# Antibody substitutions against an Arc family DNA-binding protein

The target is an Arc family DNA-binding protein from Periweissella.

Target sequence: MAKKQFLLRIDYDLYTQIEAYAKRQHLSVNSSITTLLSQSIEREGSLEQRRFVGLTVDGSQITPEHNLIEVKGIYYRFVIINNSIPDLNHQYLISNVQDNVLILTDLSLSNAL

Starting antibody Fv, numbered sequentially along each chain: VH: EVQLVESGGGLVQPGGSLRLSCAASGFTFSKYWMSWVRQAPGKGLEWVSVISYSGSTNYADSVKGRFTISRHNSKNTLYLQMNSLRAEDTAVYYCARHGQQFSVWGQGTTVTVSS VL: DIVMTQSPSFLSASVGDRVTITCRASQGIEIFLAWYQQKPGKAPKLLIYAAFLLKSGVPSRFSGSGSGTEFTLTISSLQPEDFATYYCQQSYDFFRPTFGQGTKLEIK

Modelled complex:
């Protein structure tokens, strides 16, 4: 993988915090910075789909045979955590977004984990 | 406990017929899509057929026209009617809950098609 | 049909090794990929779904990554109970899922 080099200026206090993190993780400072930035970028997801995190949807909005859920009149890809089959009578929480796919948690299941 | 238990496998001649059953327990069977998946001796997994909770079906090309998937929701039972059996249908047949992944499987039942 | 191709078909490794198995789809399948472990005489066991989500109860040494057409299953430190055959499976086509041909992981 090609790598880009550049100069980064940061506050001394922030650098000290990064050094402490690097020691705890057994990483170099450079590796610690790239790890923290990569994790932060991954958490952003798509801004459009991220605004749906926290919404509740009905199972009737899901078309499982096309891997689609309707949210506010628009169809999105979805995955259900820990169980693959939607139920028309259940409610689901949009709990995350990954690669423009909505991650759903079933709110109506008896907890049988 | 969620369980799927297949039965009805056995030895059958080419051109013969066999009906497999899968007894489901520990979950609301009528709310789930169900599939059959098979594995020939020493080979990989092959999806065979699916049935929705409303009765819609699909089949792998290799079995289309010969196999019929069905369900009886009040008996919590999935079926696979296999007709015009061929040697290449020899496999362990698994019942599984269908979805974006197969999270629940039965133990399998063995079908042997041989003269 | 969406063809799933695994590599390698056989892998020989020692306890403690880091093992990587790959799965390629004949078309983009987004994250709709699952990984299974199967031991002789047993039904397959789900390990990973949605390319990266670990099934409850599966050890954290298993991880999955990838999207689109290229996917990877990694075992970070191989244990004796991990010697098995591994399968990938796409559910992008919900009505017609397909499996990879399998990767047999053997003790060296």
């Amino acid at each position: 993988m090609a790598k880009k080099q550049f100069l980064l200026r940061i506050d001394y206090d922030l650098y000290t915090q990064i050094e402490a993190y690097a020691k705890r993780q057994h990483l170099s400072v450079n590796s610690s910075i790239t790890t923290l930035l990569s994790q932060s970028i991954e958490r952003e997801g798509s801004l459009e789909q991220r605004r749906f995190v926290g919404l509740t949807v009905d199972g009737s909005q899901i078309t499982p045979e096309h891997n689609l859920i309707e949210v506010k009149g628009i169809y999105y890809r979805f995955v259900i955590i820990n169980n693959s089959i939607p139920d028309l009578n259940h409610q689901y929480l949009i709990s995350n977004v990954q690669d423009n796919v909505l991650i759903l948690t079933d709110l109506s299941l008896s907890n049988a984990l | 406990e969620v369980q799927l238990v297949e039965s009805g496998g056995g030895l059958v001649q080419p051109g013969g017929s066999l009906r497999l059953s899968c007894a489901a327990s520990g979950f609301t069977f009528s709310k789930y899509w169900m599939s059959w998946v098979r594995q020939a001796p020493g080979k990989g997994l092959e999806w065979v057929s699916v049935i929705s909770y409303s009765g819609s079906t699909n089949y792998a090309d290799s079995v289309k026209g010969r196999f019929t998937i069905s369900r009886h929701n009040s008996k919590n039972t999935l079926y696979l009617q296999m007709n015009s059996l061929r040697a290449e249908d020899t496999a362990v047949y698994y019942c599984a809950r269908h979805g974006q992944q197969f999270s629940v499987w039965g133990q399998g039942t063995t079908v042997t098609v041989s003269s | 049909d969406i063809v799933m191709t695994q590599s390698p078909s056989f892998l020989s490794a020692s306890v403690g090794d880091r093992v990587t198995i790959t799965c390629r789809a004949s078309q983009g399948i987004e994250i709709f990929l699952a990984w299974y472990q199967q031991k002789p005489g047993k039904a397959p066991k789900l390990l990973i779904y949605a390319a990266f989500l670990l099934k409850s109860g599966v050890p954290s040494r298993f991880s999955g990554s990838g999207s689109g057409t290229e996917f990877t299953l990694t075992i970070s430190s191989l244990q004796p109970e991990d010697f098995a055959t591994y399968y990938c499976q796409q559910s992008y086509d919900f009505f017609r899922p397909t499996f990879g041909q399998g990767t047999k992981l053997e003790i060296k």

All structures and binding changes described here are computed, not measured.

## Heavy-chain Q100V with light-chain I31V and Y49A

The prediction for these substitutions is much weaker binding. In the starting design, Q100 in CDR-H3 hydrogen-bonds to target N67 and the F78 backbone, while I31 rests on target V101. Framework residue Y49 covers target V79 and I81 and hydrogen-bonds to N82. The variant has no reliable pose, but losing hydrogen-bonding groups and bulk together is a plausible cause.

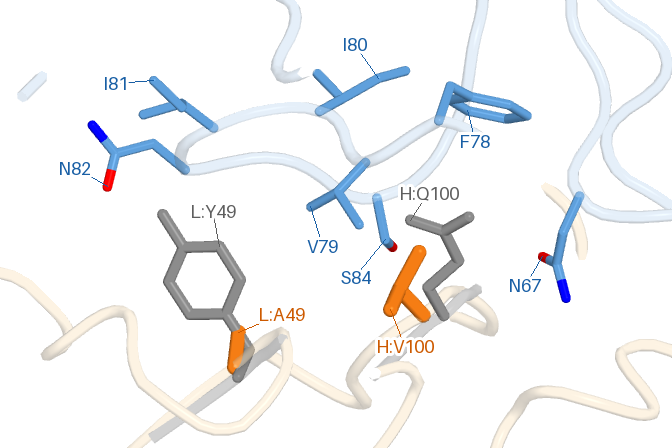
Heavy-chain Q100V and light-chain Y49A overlaid on the earlier pose near target N67, V79 and N82, with old side chains gray, new ones orange and target residues blue. In every panel, a dashed line is a polar contact in that particular model; the text follows the consensus of the predictions, so the two can differ.

## Heavy-chain K31Y with light-chain F52H and S91L

If these substitutions are applied, binding is expected to fall sharply. K31 forms a salt bridge with target D87, F52 lies against target Q98, and the S91 backbone bonds to target N67. Tyrosine cannot keep the salt bridge and leucine may crowd its neighbors, though the structure is too uncertain to tell.

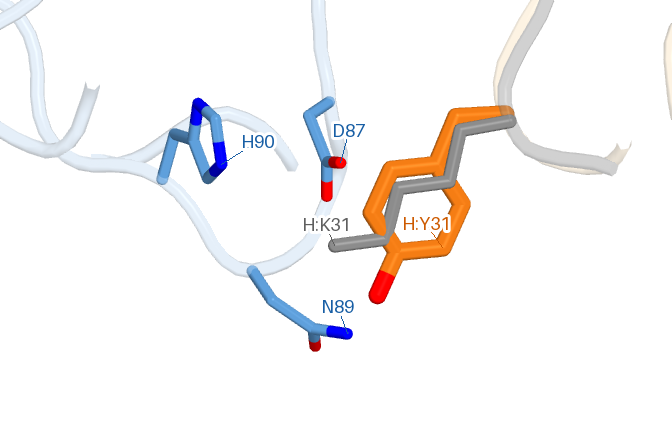
Heavy-chain K31Y overlaid on the earlier pose, near target D87, N89 and H90.

## Light-chain K55Q and Y92D

Following K55Q and Y92D, the antibody is predicted to bind more strongly. In CDR-L3, Y92 hydrogen-bonds to target R77 and, through its backbone, N67. Aspartate lets go of N67 but forms a salt bridge and a backbone hydrogen bond with R77. Position 55 makes no steady contact either way, so charge pairing is the likelier explanation. This becomes the working design.

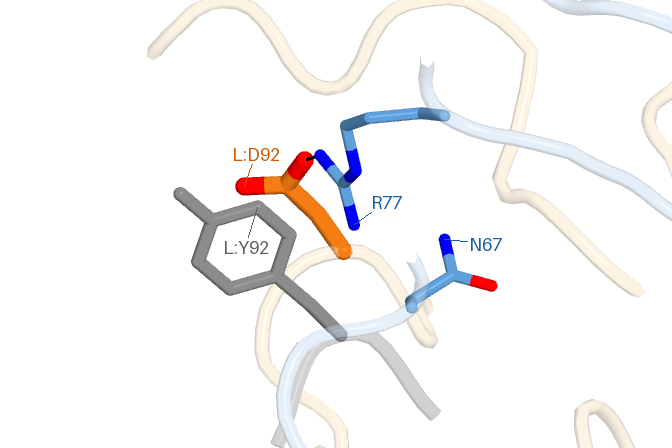
Light-chain Y92D beside target N67 and R77.

## Heavy-chain Y53K and light-chain F94N

With Y53K and F94N, the modelled hold on the target is essentially unchanged. Position 53 trades packing on target E65 for a hydrogen bond to the P86 backbone. Position 94 trades packing on target N67 for a backbone bond to E65. The exchanges seem to balance, and neither is kept.

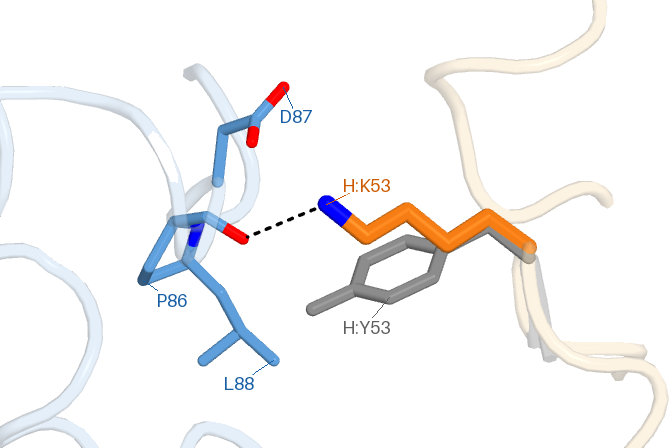
Heavy-chain Y53K near target P86, D87 and L88, with the old binder overlaid on the new pose.

## Heavy-chain Y53G with light-chain F52P and D92L

This combination is computed to bind far more weakly, and it yields no trustworthy pose. It removes the Y53 ring from target E65, the F52 ring from target Q98 and I103, and the charge that pairs with target R77. Proline may also distort CDR-L2. The working design stands.

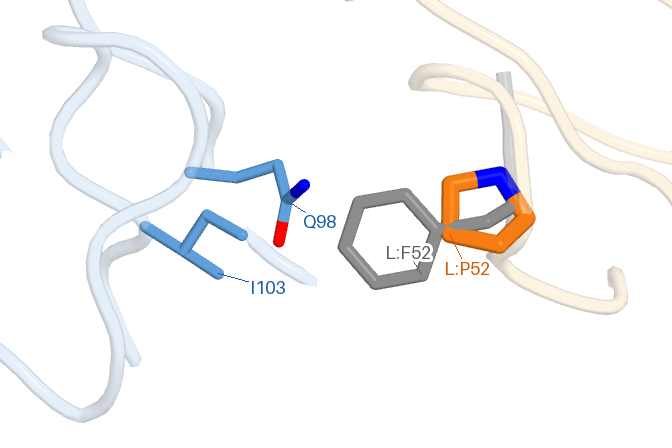
Light-chain F52P overlaid on the earlier pose, near target Q98 and I103.

## Heavy-chain Q100S and light-chain Y49I

Apply this pair and predicted binding drops steeply. Q100 hydrogen-bonds to target N67 and the backbone of F78 and I80, while Y49 touches target V79 and bonds to the N82 backbone. No dependable structure emerges, but serine probably lacks the reach, and isoleucine has no hydroxyl to offer.

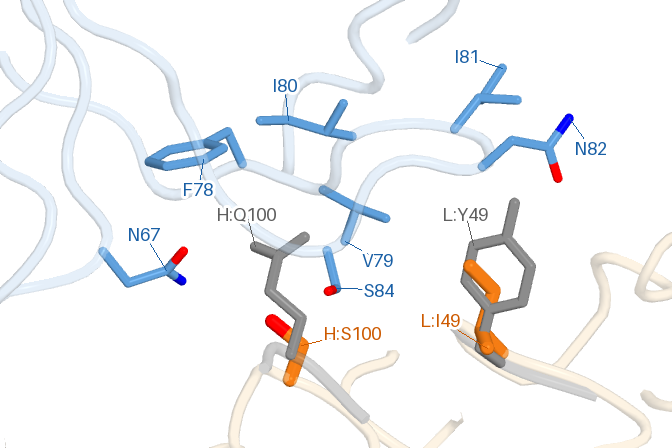
Light-chain Y49I and heavy-chain Q100S overlaid on the earlier pose, near target N67 and F78 through N82.

## Heavy-chain G99P and S103D

After these CDR-H3 substitutions, the antibody binds more strongly in the model. Neither original residue touches the target steadily. Now P99 packs against target N83 and I85, and D103 against N83. Proline may also stiffen the loop, though the individual contributions are unknown. Both join the working design.

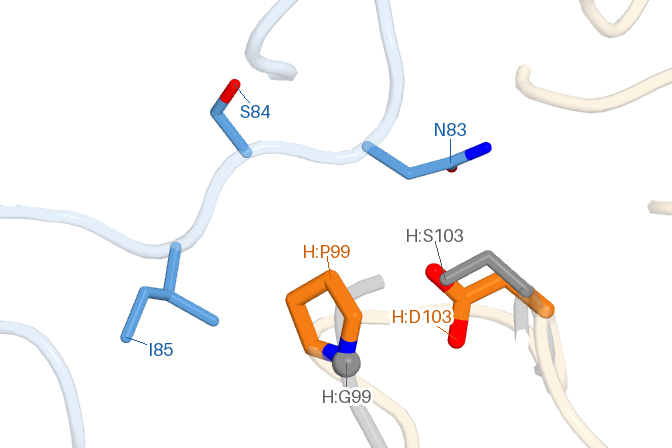
Heavy-chain G99P and S103D beside target N83, S84 and I85.

## Heavy-chain Q101G and light-chain F94Y

With Q101G and F94Y, the predicted grip stays about the same. Glycine gives up Q101's hydrogen bond to target N83, but the heavy-chain Q100 backbone and light-chain Y49 pick up bonds to that residue, perhaps compensating. Y94 keeps the packing on target N67 and adds a hydrogen bond. The pair is set aside.

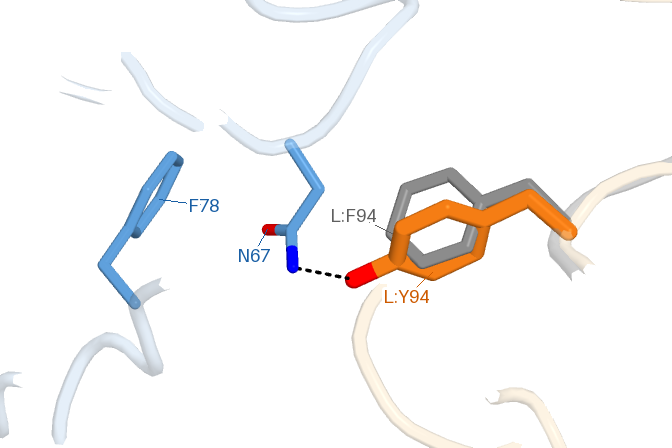
Light-chain F94Y near target N67 and F78, with the old binder overlaid on the new pose.

## Light-chain F32W and L53R

The computed result for F32W and L53R is much weaker binding. F32 in CDR-L1 sits against target R77, V79 and V101, while L53 grazes target V79 and I103. Tryptophan may fit poorly, and arginine brings charge to a hydrophobic patch. Without a credible pose, both explanations are tentative.

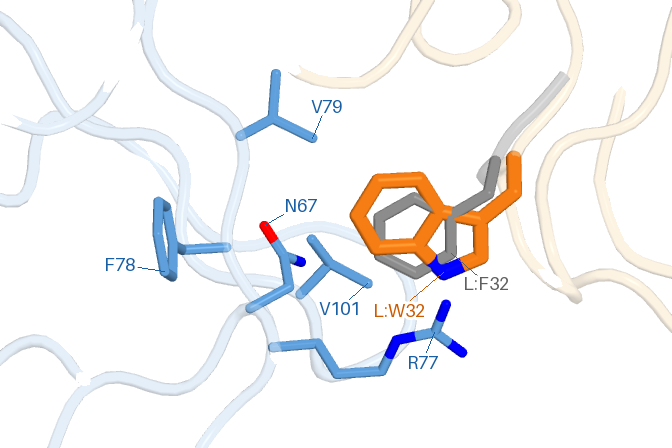
Light-chain F32W among target N67, R77, F78, V79 and V101.

## Light-chain F32K, F52L and F94G

If all three phenylalanines are replaced, binding is expected to plunge. Their rings cover target R77, V79 and V101 (F32), Q98 and I103 (F52), and N67 (F94). The model finds no convincing arrangement. Lost packing is a likely reason, and lysine beside target R77 could add repulsion.

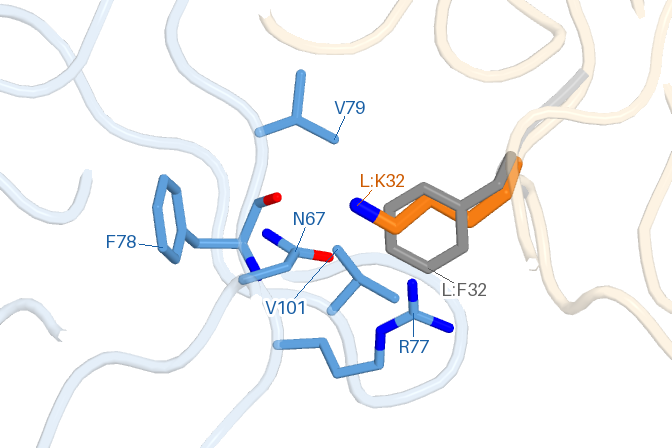
Light-chain F32K overlaid on the earlier pose, near target R77, V79 and V101.

## Heavy-chain S54N and light-chain A50V

Following S54N and A50V, the antibody is predicted to bind more weakly. Asparagine loses the hydrogen bond from S54 to target E65. Valine still touches target V79, but light-chain F32 loses that contact, and light-chain Y49 leaves target I81. The extra bulk may push these neighbors away. Neither substitution is kept.

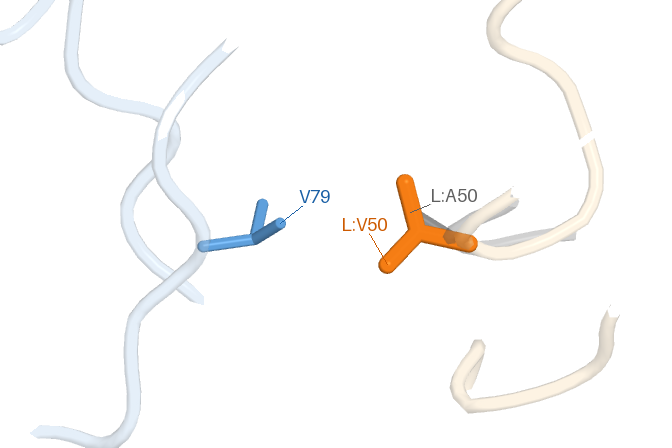
Light-chain A50V against target V79.

## Heavy-chain S56D and light-chain E30S

With this pair, the computed hold barely changes. E30 forms a salt bridge with target R77 and touches V101, whereas serine hydrogen-bonds to target D99. Position 56 loses a faint contact with target E65, and several heavy-chain neighbors lose theirs as Y53 gains a bond there. The contacts do not explain why these losses cost so little. The working design stays.

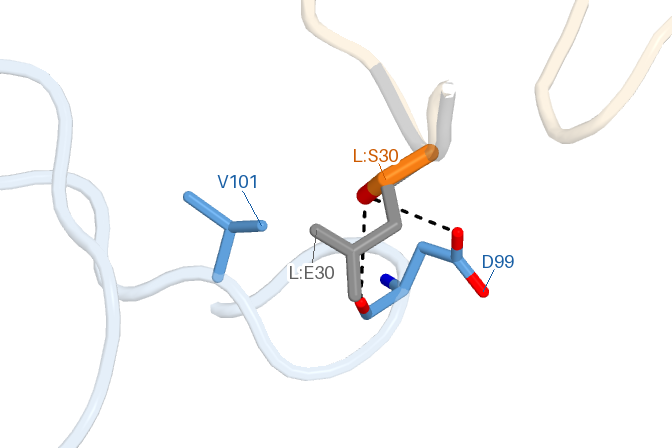
Light-chain E30S near target D99 and V101, with the old binder overlaid on the new pose.

## Heavy-chain W33F and Q101G with light-chain D92E

These substitutions are computed to tighten binding. Like tryptophan, F33 packs on target E65. G101 again gives up target N83 while heavy-chain Q100 and light-chain Y49 gain bonds to it. E92 keeps the aspartate's links to target R77, and adds a salt bridge to R24 and a hydrogen bond to Q25, both on a helix.

Glutamate's longer reach is a plausible source of the gain, although it is not tested alone. Heavy-chain K31 and light-chain E30 lose their salt bridges along the way. All three substitutions enter the working design.

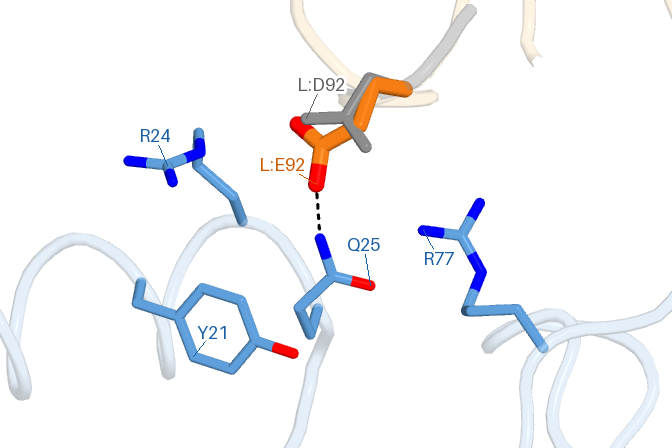
Light-chain D92E near target R24, Q25 and R77, with the old binder overlaid on the new pose.

## Heavy-chain K31W and Y53H

If K31W and Y53H are introduced, predicted binding goes down. Tryptophan keeps the lysine's contact with target I85 and adds D87. Histidine still packs on target P64 and E65 but loses the tyrosine's hydrogen bond to the E65 backbone. Light-chain contacts with target D99 and H26 also vanish, so the cost may be spread out. The pair is dropped.

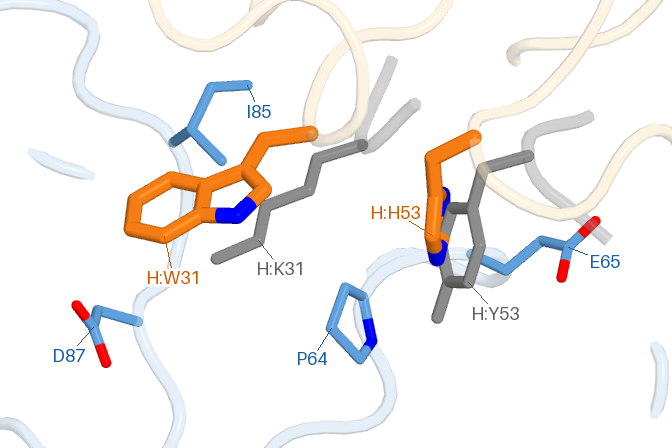
Heavy-chain Y53H and K31W near target P64, E65, I85 and D87.

## Light-chain F32I and F94H

After F32I and F94H, the antibody is expected to bind more weakly. Isoleucine keeps target V101 but loses the ring's contact with R77. Histidine leaves target N67 to touch H66 and bond to the E65 backbone. Since other polar residues at 94 appear tolerated, position 32 is the stronger suspect. Neither is carried forward.

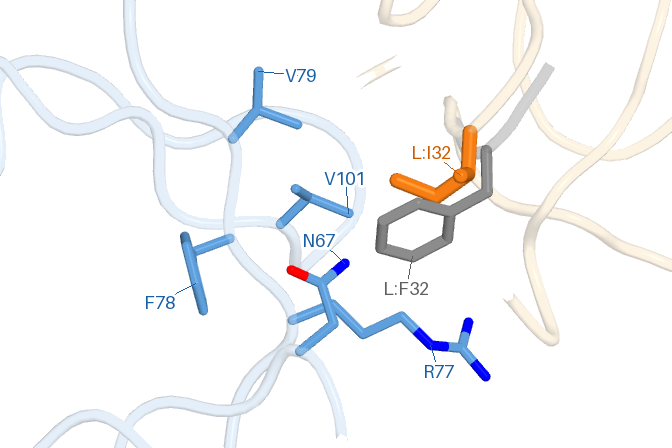
Light-chain F32I near target R77, V79 and V101.

## The resulting design

The best design carries heavy-chain W33F, G99P, Q101G and S103D, plus light-chain K55Q and Y92E. It is predicted to bind far better than the start, with moderate confidence in the interface.

Final sequences: VH: EVQLVESGGGLVQPGGSLRLSCAASGFTFSKYFMSWVRQAPGKGLEWVSVISYSGSTNYADSVKGRFTISRHNSKNTLYLQMNSLRAEDTAVYYCARHPQGFDVWGQGTTVTVSS VL: DIVMTQSPSFLSASVGDRVTITCRASQGIEIFLAWYQQKPGKAPKLLIYAAFLLQSGVPSRFSGSGSGTEFTLTISSLQPEDFATYYCQQSEDFFRPTFGQGTKLEIK

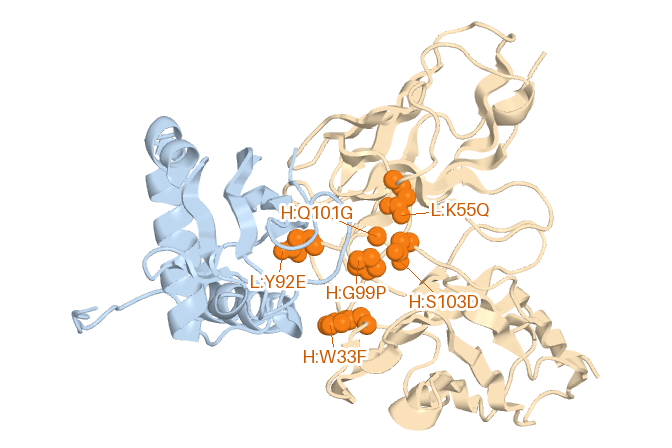
The final complex, with the target pale blue, the binder pale orange and side chains that differ from the start as orange spheres.

## What this target wants

The predictions favor an acidic side chain at light-chain 92, preferably glutamate, which reaches both target R24 and R77. Over the target's strand residues V79, Q98, V101 and I103, they favor light-chain aromatics F32, Y49 and F52, with a small alanine at 50.

Around target N83, the preferred arrangement combines heavy-chain P99 and Q100 with light-chain Y49 and Q55. Target E65 suits an aromatic at heavy-chain 33 and hydrogen-bonding partners at heavy-chain 52 to 54. Heavy-chain 101 and light-chain 30 and 94 look more flexible.

The predictions argue against shortening heavy-chain Q100, replacing the light-chain rings at 32, 49 and 52, or putting positive charge near the target's hydrophobic strands. Because every variant changes several residues, these preferences are firmer for the combinations than for any single position.